The target is acyl carrier protein from Campylobacter.

Target sequence: MDNNEFEKLLAKANLGKKEFSQISNTPYQTIMNWKRIDSVPDWTKPFLENHLKVKSYEQIKEIVFKIEKP

Starting nanobody, numbered sequentially like the target: QVQLQESGGGLVQAGGSLRLSCAASRSISGVVMENWYRQPPGMQRELVATIRKSGKLDYADSVKGRFTISRDRARNTVYLQMNSLKPEDTGVYYCNAVVTKGILYDLEDYWGQGTQVTVSS

Co-folded model of the target and the binder:
């Protein structure tokens, strides 16, 4: 996929490239190279989509914990 | 081993045209962009034109509107059409292919040996 699609996915996940570097264990310079060549590995799409699912689950879980516990 | 070879350089009068070719010895898997660079006498090598895997084109401001990069996939060849040539376009022209390797898209560069372009006034 191209860098524009990747940046849209990052924005949807509310992530910067440094944060993506940390959670994906990908060197930051490697991510900057993807922008330079305008080509991003396709695994990043399902990675970010799954990150969003986990984030949504954790938010729901926190709400449930607050309702059921002090 | 893939080799890139430039051709089509030479001596031309100002206002003239040349077409450079960059032929690969075989198809290169994983190419994400192909570039033309030039090195003017006594100066640093500079990027002239880019064609990306997507077909997106980029040009240096100094050549925009005068130079056109193109690609023939069947012939494994990239072209640089140079029109309205100026003495400042003089230099050694190099082709370059950028290839990604592995799941992180680590980069590898392939370079030609260069072809001389000389534009006389």
């Amino acid at each position: 996929m191209d860098n524009n699609e990747f940046e849209k996915l990052l924005a949807k996940a509310n992530l910067g490239k440094k944060e993506f570097s940390q959670i994906s264990n990908t060197p930051y310079q490697t991510i900057m190279n993807w922008k330079r060549i305008d080509s991003v590995p396709d695994w990043t799409k399902p990675f970010l989509e799954n990150h969003l699912k986990v984030k949504s689950y954790e938010q729901i879980k926190e709400i449930v914990f607050k309702i059921e516990k002090p | 081993q893939v080799q890139l070879q430039e051709s089509g350089g030479g001596l031309v009068q100002a206002g003239g045209s040349l077409r450079l070719s960059c032929a690969a010895s075989r198809s290169i898997s994983g190419v994400v962009m192909e570039n033309w660079y030039r090195q003017p006498p006594g100066m640093q090598r500079e990027l002239v034109a880019t064609i990306r895997k997507s077909g997106k084109l980029d040009y240096a401001d100094s050549v925009k509107g005068r130079f056109t990069i193109s690609r023939d996939r069947a012939r494994n060849t990239v072209y640089l059409q140079m029109n309205s040539l100026k003495p400042e376009d003089t230099g050694v022209y190099y082709c370059n292919a950028v290839v990604t390797k592995g799941i992180l898209y680590d980069l590898e560069d392939y370079w030609g040996q260069g072809t001389q372009v000389t534009v006389s006034s």

All structures and outcomes here come from a structural model, so they are plausible predictions that no experiment has checked.

## Leu107→Pro

Leu107, in the binder's CDR3, rests against target Asn33 and Ile37. With proline there, the model finds the variant about as likely to bind as the starting design, which remains the parent. Pro107 keeps the Asn33 contact but not the one with Ile37, suggesting that the latter matters little.

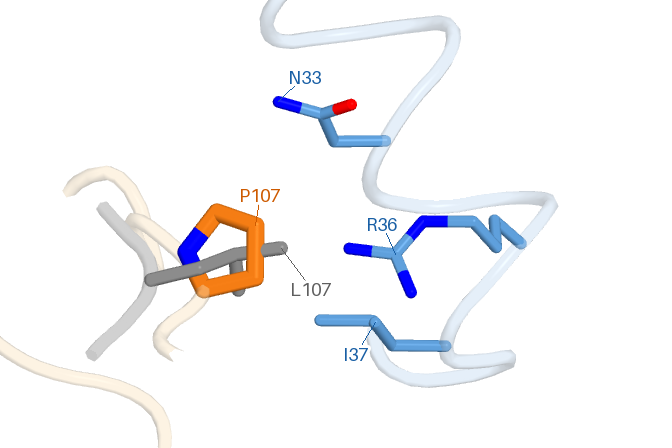
Leu107→Pro beside target Asn33, Arg36 and Ile37, with the old side chain gray, the new one orange and target residues blue. The close-ups each come from a single predicted structure, whose polar contacts are dashed; a bond that most other predictions lack is treated as absent in the text.

## Arg52→Leu

Arg52, in CDR2, hydrogen-bonds to the backbone of target Arg36 and Ile37 and lies against Asp38. The leucine variant is less likely to bind, by the model, and is dropped. It has no reliable pose. Leucine cannot make those side-chain hydrogen bonds and presumably offers too little in exchange.

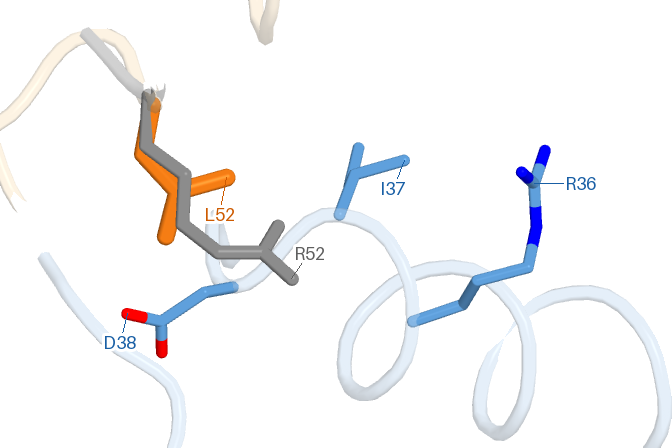
Arg52→Leu laid onto the parent's pose, near target Arg36, Ile37 and Asp38.

## Arg52→Phe

Phenylalanine now replaces the same arginine, with its bonds to the target's Arg36 and Ile37 backbone. The model rates this variant more likely to bind, and it becomes the parent. Phe52 lies against target Ile37 and Asp38. A broad, flat ring may cover this surface well enough to outweigh the lost bonds, where leucine does not.

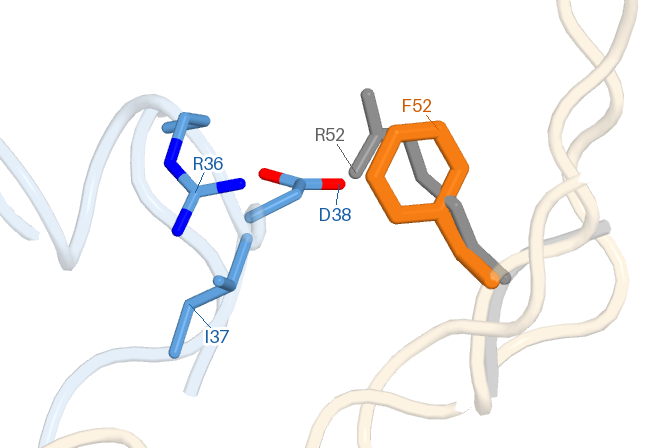
Arg52→Phe with target Arg36, Ile37 and Asp38.

## Val32→Ala

In the parent, CDR1's Val32 touches target Ile37 and Ser39. Alanine makes binding more likely in the model, and the replacement is carried forward. Ala32 touches only Ile37. Its smaller side chain may let the neighboring loops settle more comfortably around the target.

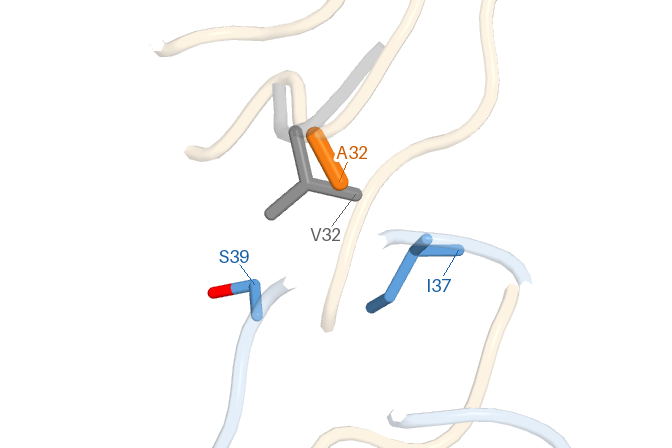
Val32→Ala with target Ile37 and Ser39.

## Ile103→Pro and Tyr105→Phe

In CDR3, Ile103 hydrogen-bonds through its backbone to target Trp43, while Tyr105 sits on the target loop formed by Ser39, Val40 and Pro41. Together the replacements give a variant predicted to be more likely to bind, and it takes over as parent. Both positions keep their contacts. Proline may stiffen CDR3, and losing the tyrosine hydroxyl may suit a largely nonpolar patch, but neither can be credited separately.

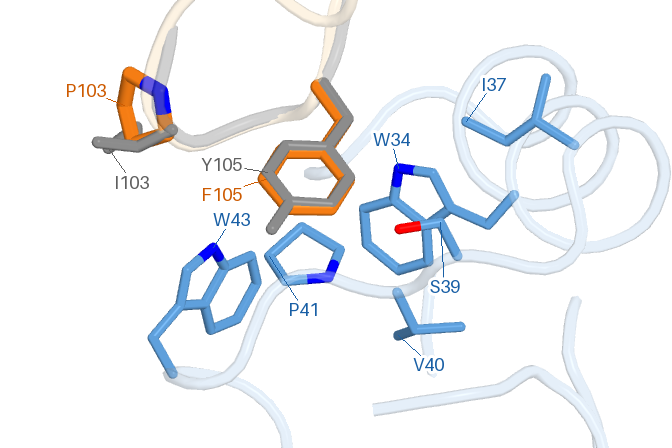
Ile103→Pro and Tyr105→Phe with target Trp34, Ile37, Ser39, Val40, Pro41 and Trp43.

## Met33→Tyr

Met33, in CDR1, packs against target Arg36 and Ile37. By the model, the tyrosine variant is far less likely to bind, so methionine stays. Tyr33 still touches Ile37 and gains a hydrogen bond to Arg36, but binder Leu104 loses its packing on target Trp43, and binder Leu107 loses target Asn33. The rigid ring probably nudges CDR3 out of place.

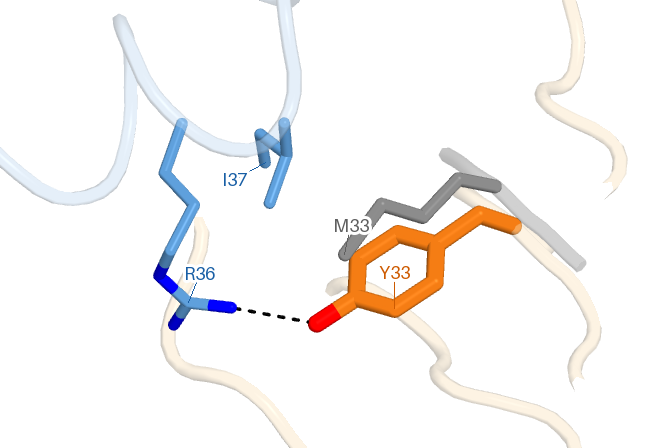
Met33→Tyr with target Arg36 and Ile37.

## Phe52→Gln

The binder's Phe52 covers target Ile37 and Asp38. Glutamine leaves the design less likely to bind in the model and is not kept. Gln52 only grazes target Arg36, Ile37 and Asp38, so this flexible, polar side chain seems a poor substitute for the ring's surface.

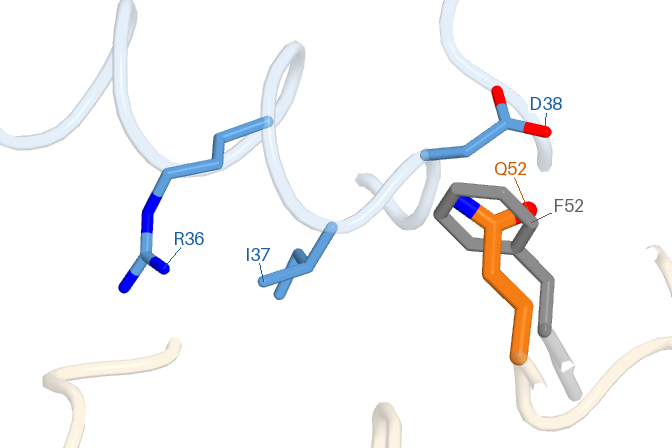
Phe52→Gln with target Arg36, Ile37 and Asp38.

## Ala32→Val and Pro103→Tyr

Binder Ala32 touches target Ile37, and the backbone of binder Pro103 bonds to target Trp43. Predicted binding becomes much less likely with this pair, and the parent stands. The model cannot place the variant with confidence. Valine has already fared worse than alanine at 32, and tyrosine may loosen or crowd CDR3, but their shares are unknown.

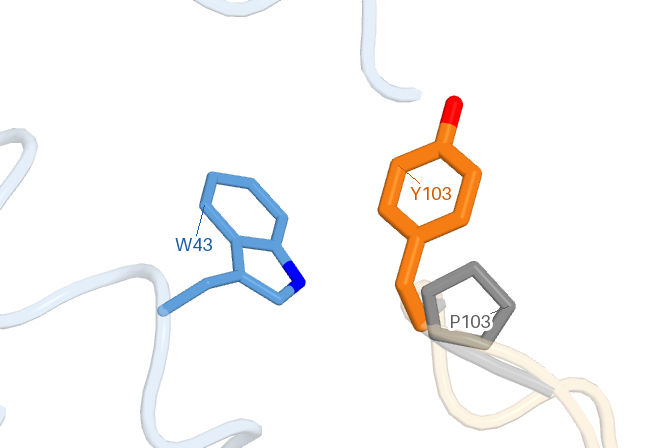
Pro103→Tyr beside target Trp43.

## Phe105→His

CDR3's Phe105 lies across target Ser39, Val40 and Pro41. The model judges the histidine variant far less likely to bind, and it is set aside. His105 hydrogen-bonds to Ser39 and still touches Pro41, but no longer packs on Val40. The new bond apparently cannot make up for a smaller, more polar ring.

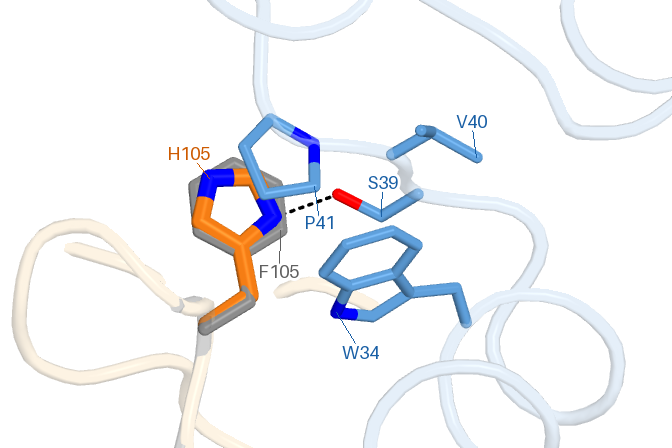
Phe105→His with target Trp34, Ser39, Val40 and Pro41.

## Ala32→Val and Pro103→Leu

Valine again replaces the binder alanine that touches target Ile37, while leucine replaces the proline bonded to target Trp43. This variant is much less likely to bind, according to the model, and neither replacement is kept. Both contacts survive, so they do not explain the result. Crowding at 32, added flexibility at 103, or both could be responsible.

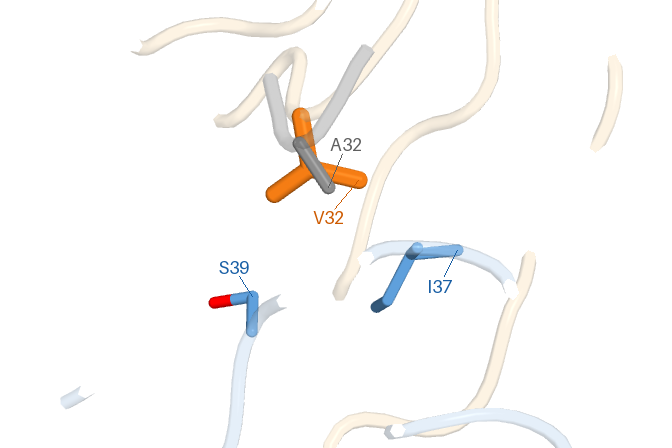
Ala32→Val with target Ile37 and Ser39.

## Leu104→Ala

Leu104, in CDR3, makes a backbone hydrogen bond to target Trp34 and packs on Trp43. Alanine lowers the predicted likelihood of binding, so leucine is retained. The backbone bond persists and binder Phe105 gains contact with Trp34, but the Trp43 packing is gone. A methyl group is probably too short to reach that ring.

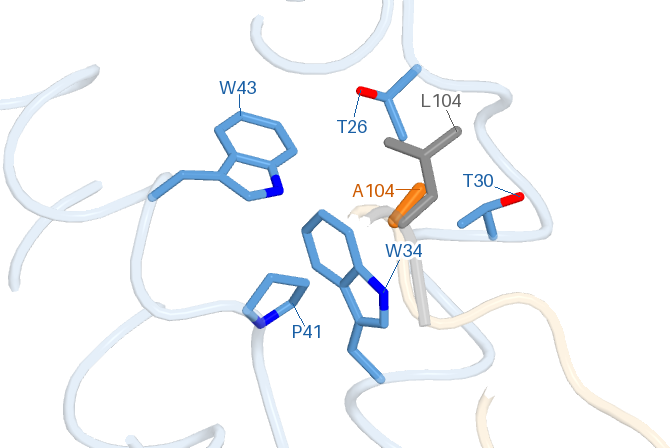
Leu104→Ala with target Thr26, Thr30, Trp34, Pro41 and Trp43.

## Phe105→Ala

This replacement removes the binder ring that rests on target Ser39, Val40 and Pro41. In the model, binding is far less likely, and the parent is unchanged. CDR3 loses its hold on target Trp34 and Trp43. Instead, Ala105 bonds through its backbone to target Asn33, binder Leu104 meets target Pro27 and Thr30, and binder Val98 meets target Arg36. The rearrangement suggests that the ring anchors the whole loop.

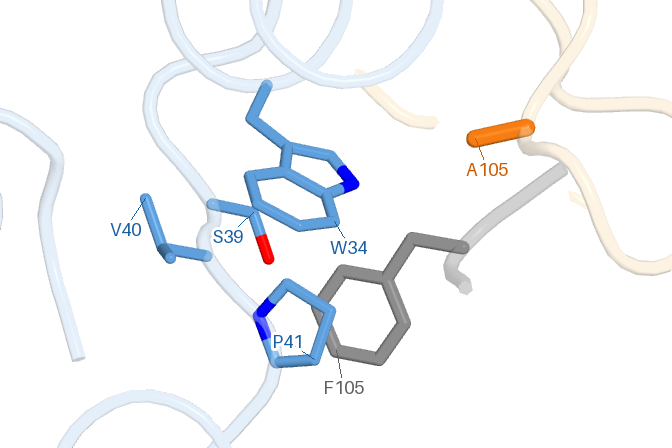
Phe105→Ala with target Trp34, Ser39, Val40 and Pro41.

## Phe105→Met

Methionine takes the place of the binder's Phe105 on target Ser39, Val40 and Pro41. The variant comes out less likely to bind in the model and is discarded. Met105 touches all three, and binder Asp109 gains a salt bridge with target Arg36. A flexible chain may simply fit this patch less snugly than a flat ring.

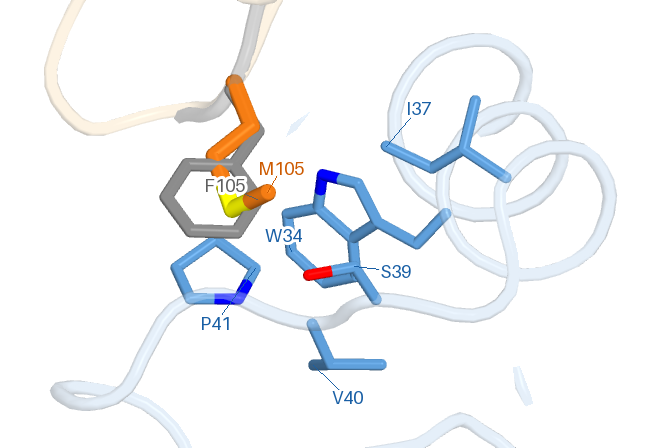
Phe105→Met with target Trp34, Ile37, Ser39, Val40 and Pro41.

## Phe52→Tyr

Tyrosine adds a hydroxyl to the CDR2 ring that covers target Ile37 and Asp38. The modelled likelihood of binding is essentially unchanged, and the parent keeps phenylalanine. Tyr52 makes the same contacts, which suggests that the ring does the work.

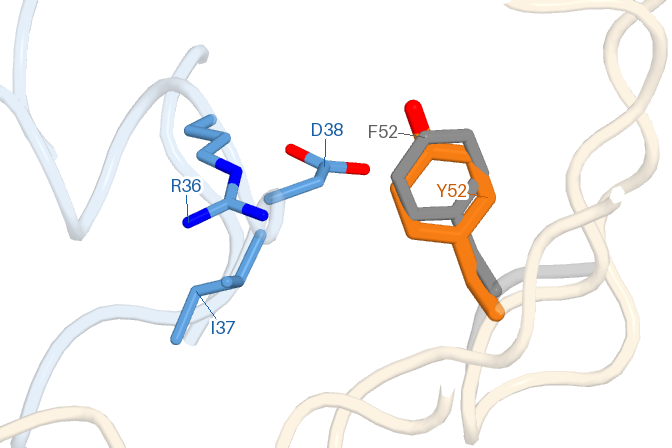
Phe52→Tyr with target Arg36, Ile37 and Asp38.

## Phe52→Ile and Phe105→Tyr

Binder Phe52 contacts target Ile37 and Asp38, and binder Phe105 contacts target Ser39, Val40 and Pro41. Replacing both makes the design less likely to bind, by the model, so the parent stays. Ile52 touches only Asp38, while Tyr105 keeps all three partners. The lost cover over Ile37 is a plausible cause, though the hydroxyl at 105 may contribute.

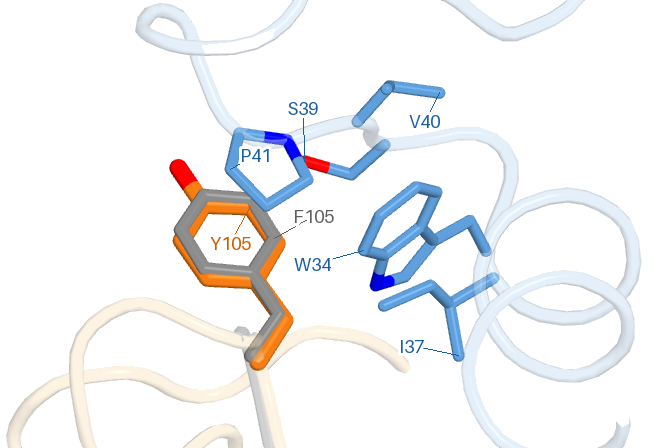
Phe105→Tyr with target Trp34, Ile37, Ser39, Val40 and Pro41.

## Thr100→Met and Phe105→Leu

In CDR3, Thr100 just brushes target Ile37, and Phe105 sits on target Ser39, Val40 and Pro41. The model finds this variant less likely to bind, and it goes no further. Met100 now packs on Ile37, and Leu105 keeps the same three partners. Losing the ring would fit the other results at 105, but the two effects cannot be separated.

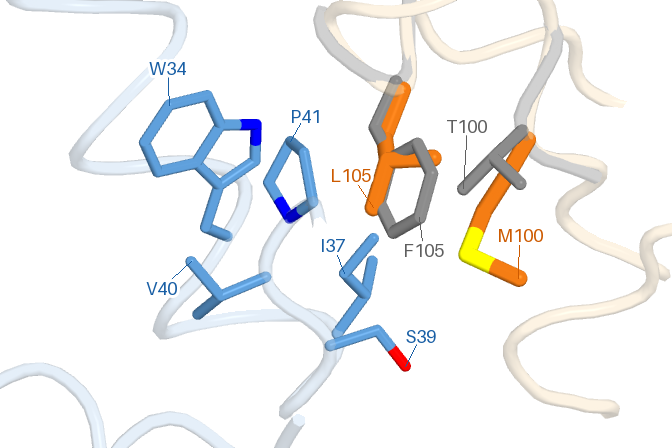
Thr100→Met and Phe105→Leu with target Trp34, Ile37, Ser39, Val40 and Pro41.

## Ala32→Phe and Phe52→Tyr

Binder Ala32 and Phe52 both touch target Ile37, and Phe52 also touches Asp38. With these replacements the design is predicted to be far less likely to bind, and neither is adopted. Phe32 reaches target Ile37 and Ser39, and binder Asp109 forms a salt bridge with target Arg36. However, Tyr52 has no stable target contact, and binder Met33 loses Ile37. Since Tyr52 alone is neutral, bulk at 32 is the likely problem.

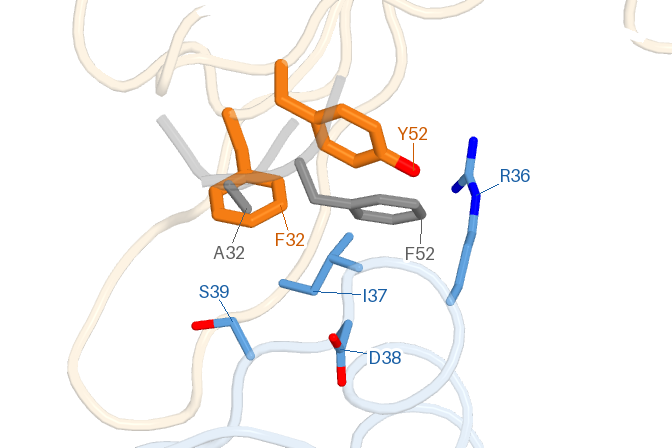
Ala32→Phe and Phe52→Tyr with target Arg36, Ile37, Asp38 and Ser39.

## What the target wants

The best design carries Val32→Ala, Arg52→Phe, Ile103→Pro and Tyr105→Phe. By the model, it is far more likely to bind than the starting design, though its interface is predicted with only moderate confidence.

Final sequence: QVQLQESGGGLVQAGGSLRLSCAASRSISGVAMENWYRQPPGMQRELVATIFKSGKLDYADSVKGRFTISRDRARNTVYLQMNSLKPEDTGVYYCNAVVTKGPLFDLEDYWGQGTQVTVSS

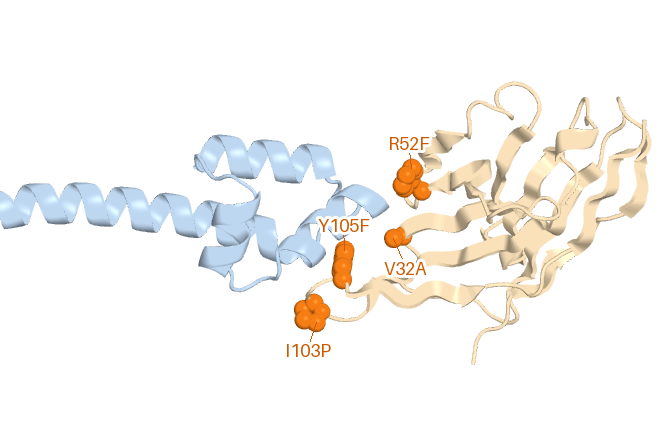
The final complex, with the target pale blue, the binder pale orange and side chains that differ from the start as orange spheres.

The predictions favor a close, mostly nonpolar fit around the target's helical Ile37, which binder Ala32, Met33, Phe52 and Leu107 all touch. They favor a small residue at 32, flexible methionine over tyrosine at 33, and an aromatic ring at 52, while 107 tolerates proline. Nearby, binder Lys56 forms a salt bridge with target Asp38, though no variant tests it.

In CDR3, the predictions favor backbone hydrogen bonds from 103 and 104 to target Trp43 and Trp34, respectively, with leucine at 104 packing on Trp43. Proline is the apparent preference at 103, although that position only changes alongside others. At 105, they favor phenylalanine across the target's Ser39, Val40 and Pro41 loop.

The model disfavors bulk at 32, trimming 104 or 105 to alanine, and exchanging the rings at 52 and 105 for aliphatic or smaller polar side chains. In these variants, a new hydrogen bond or salt bridge does not compensate for disturbed packing.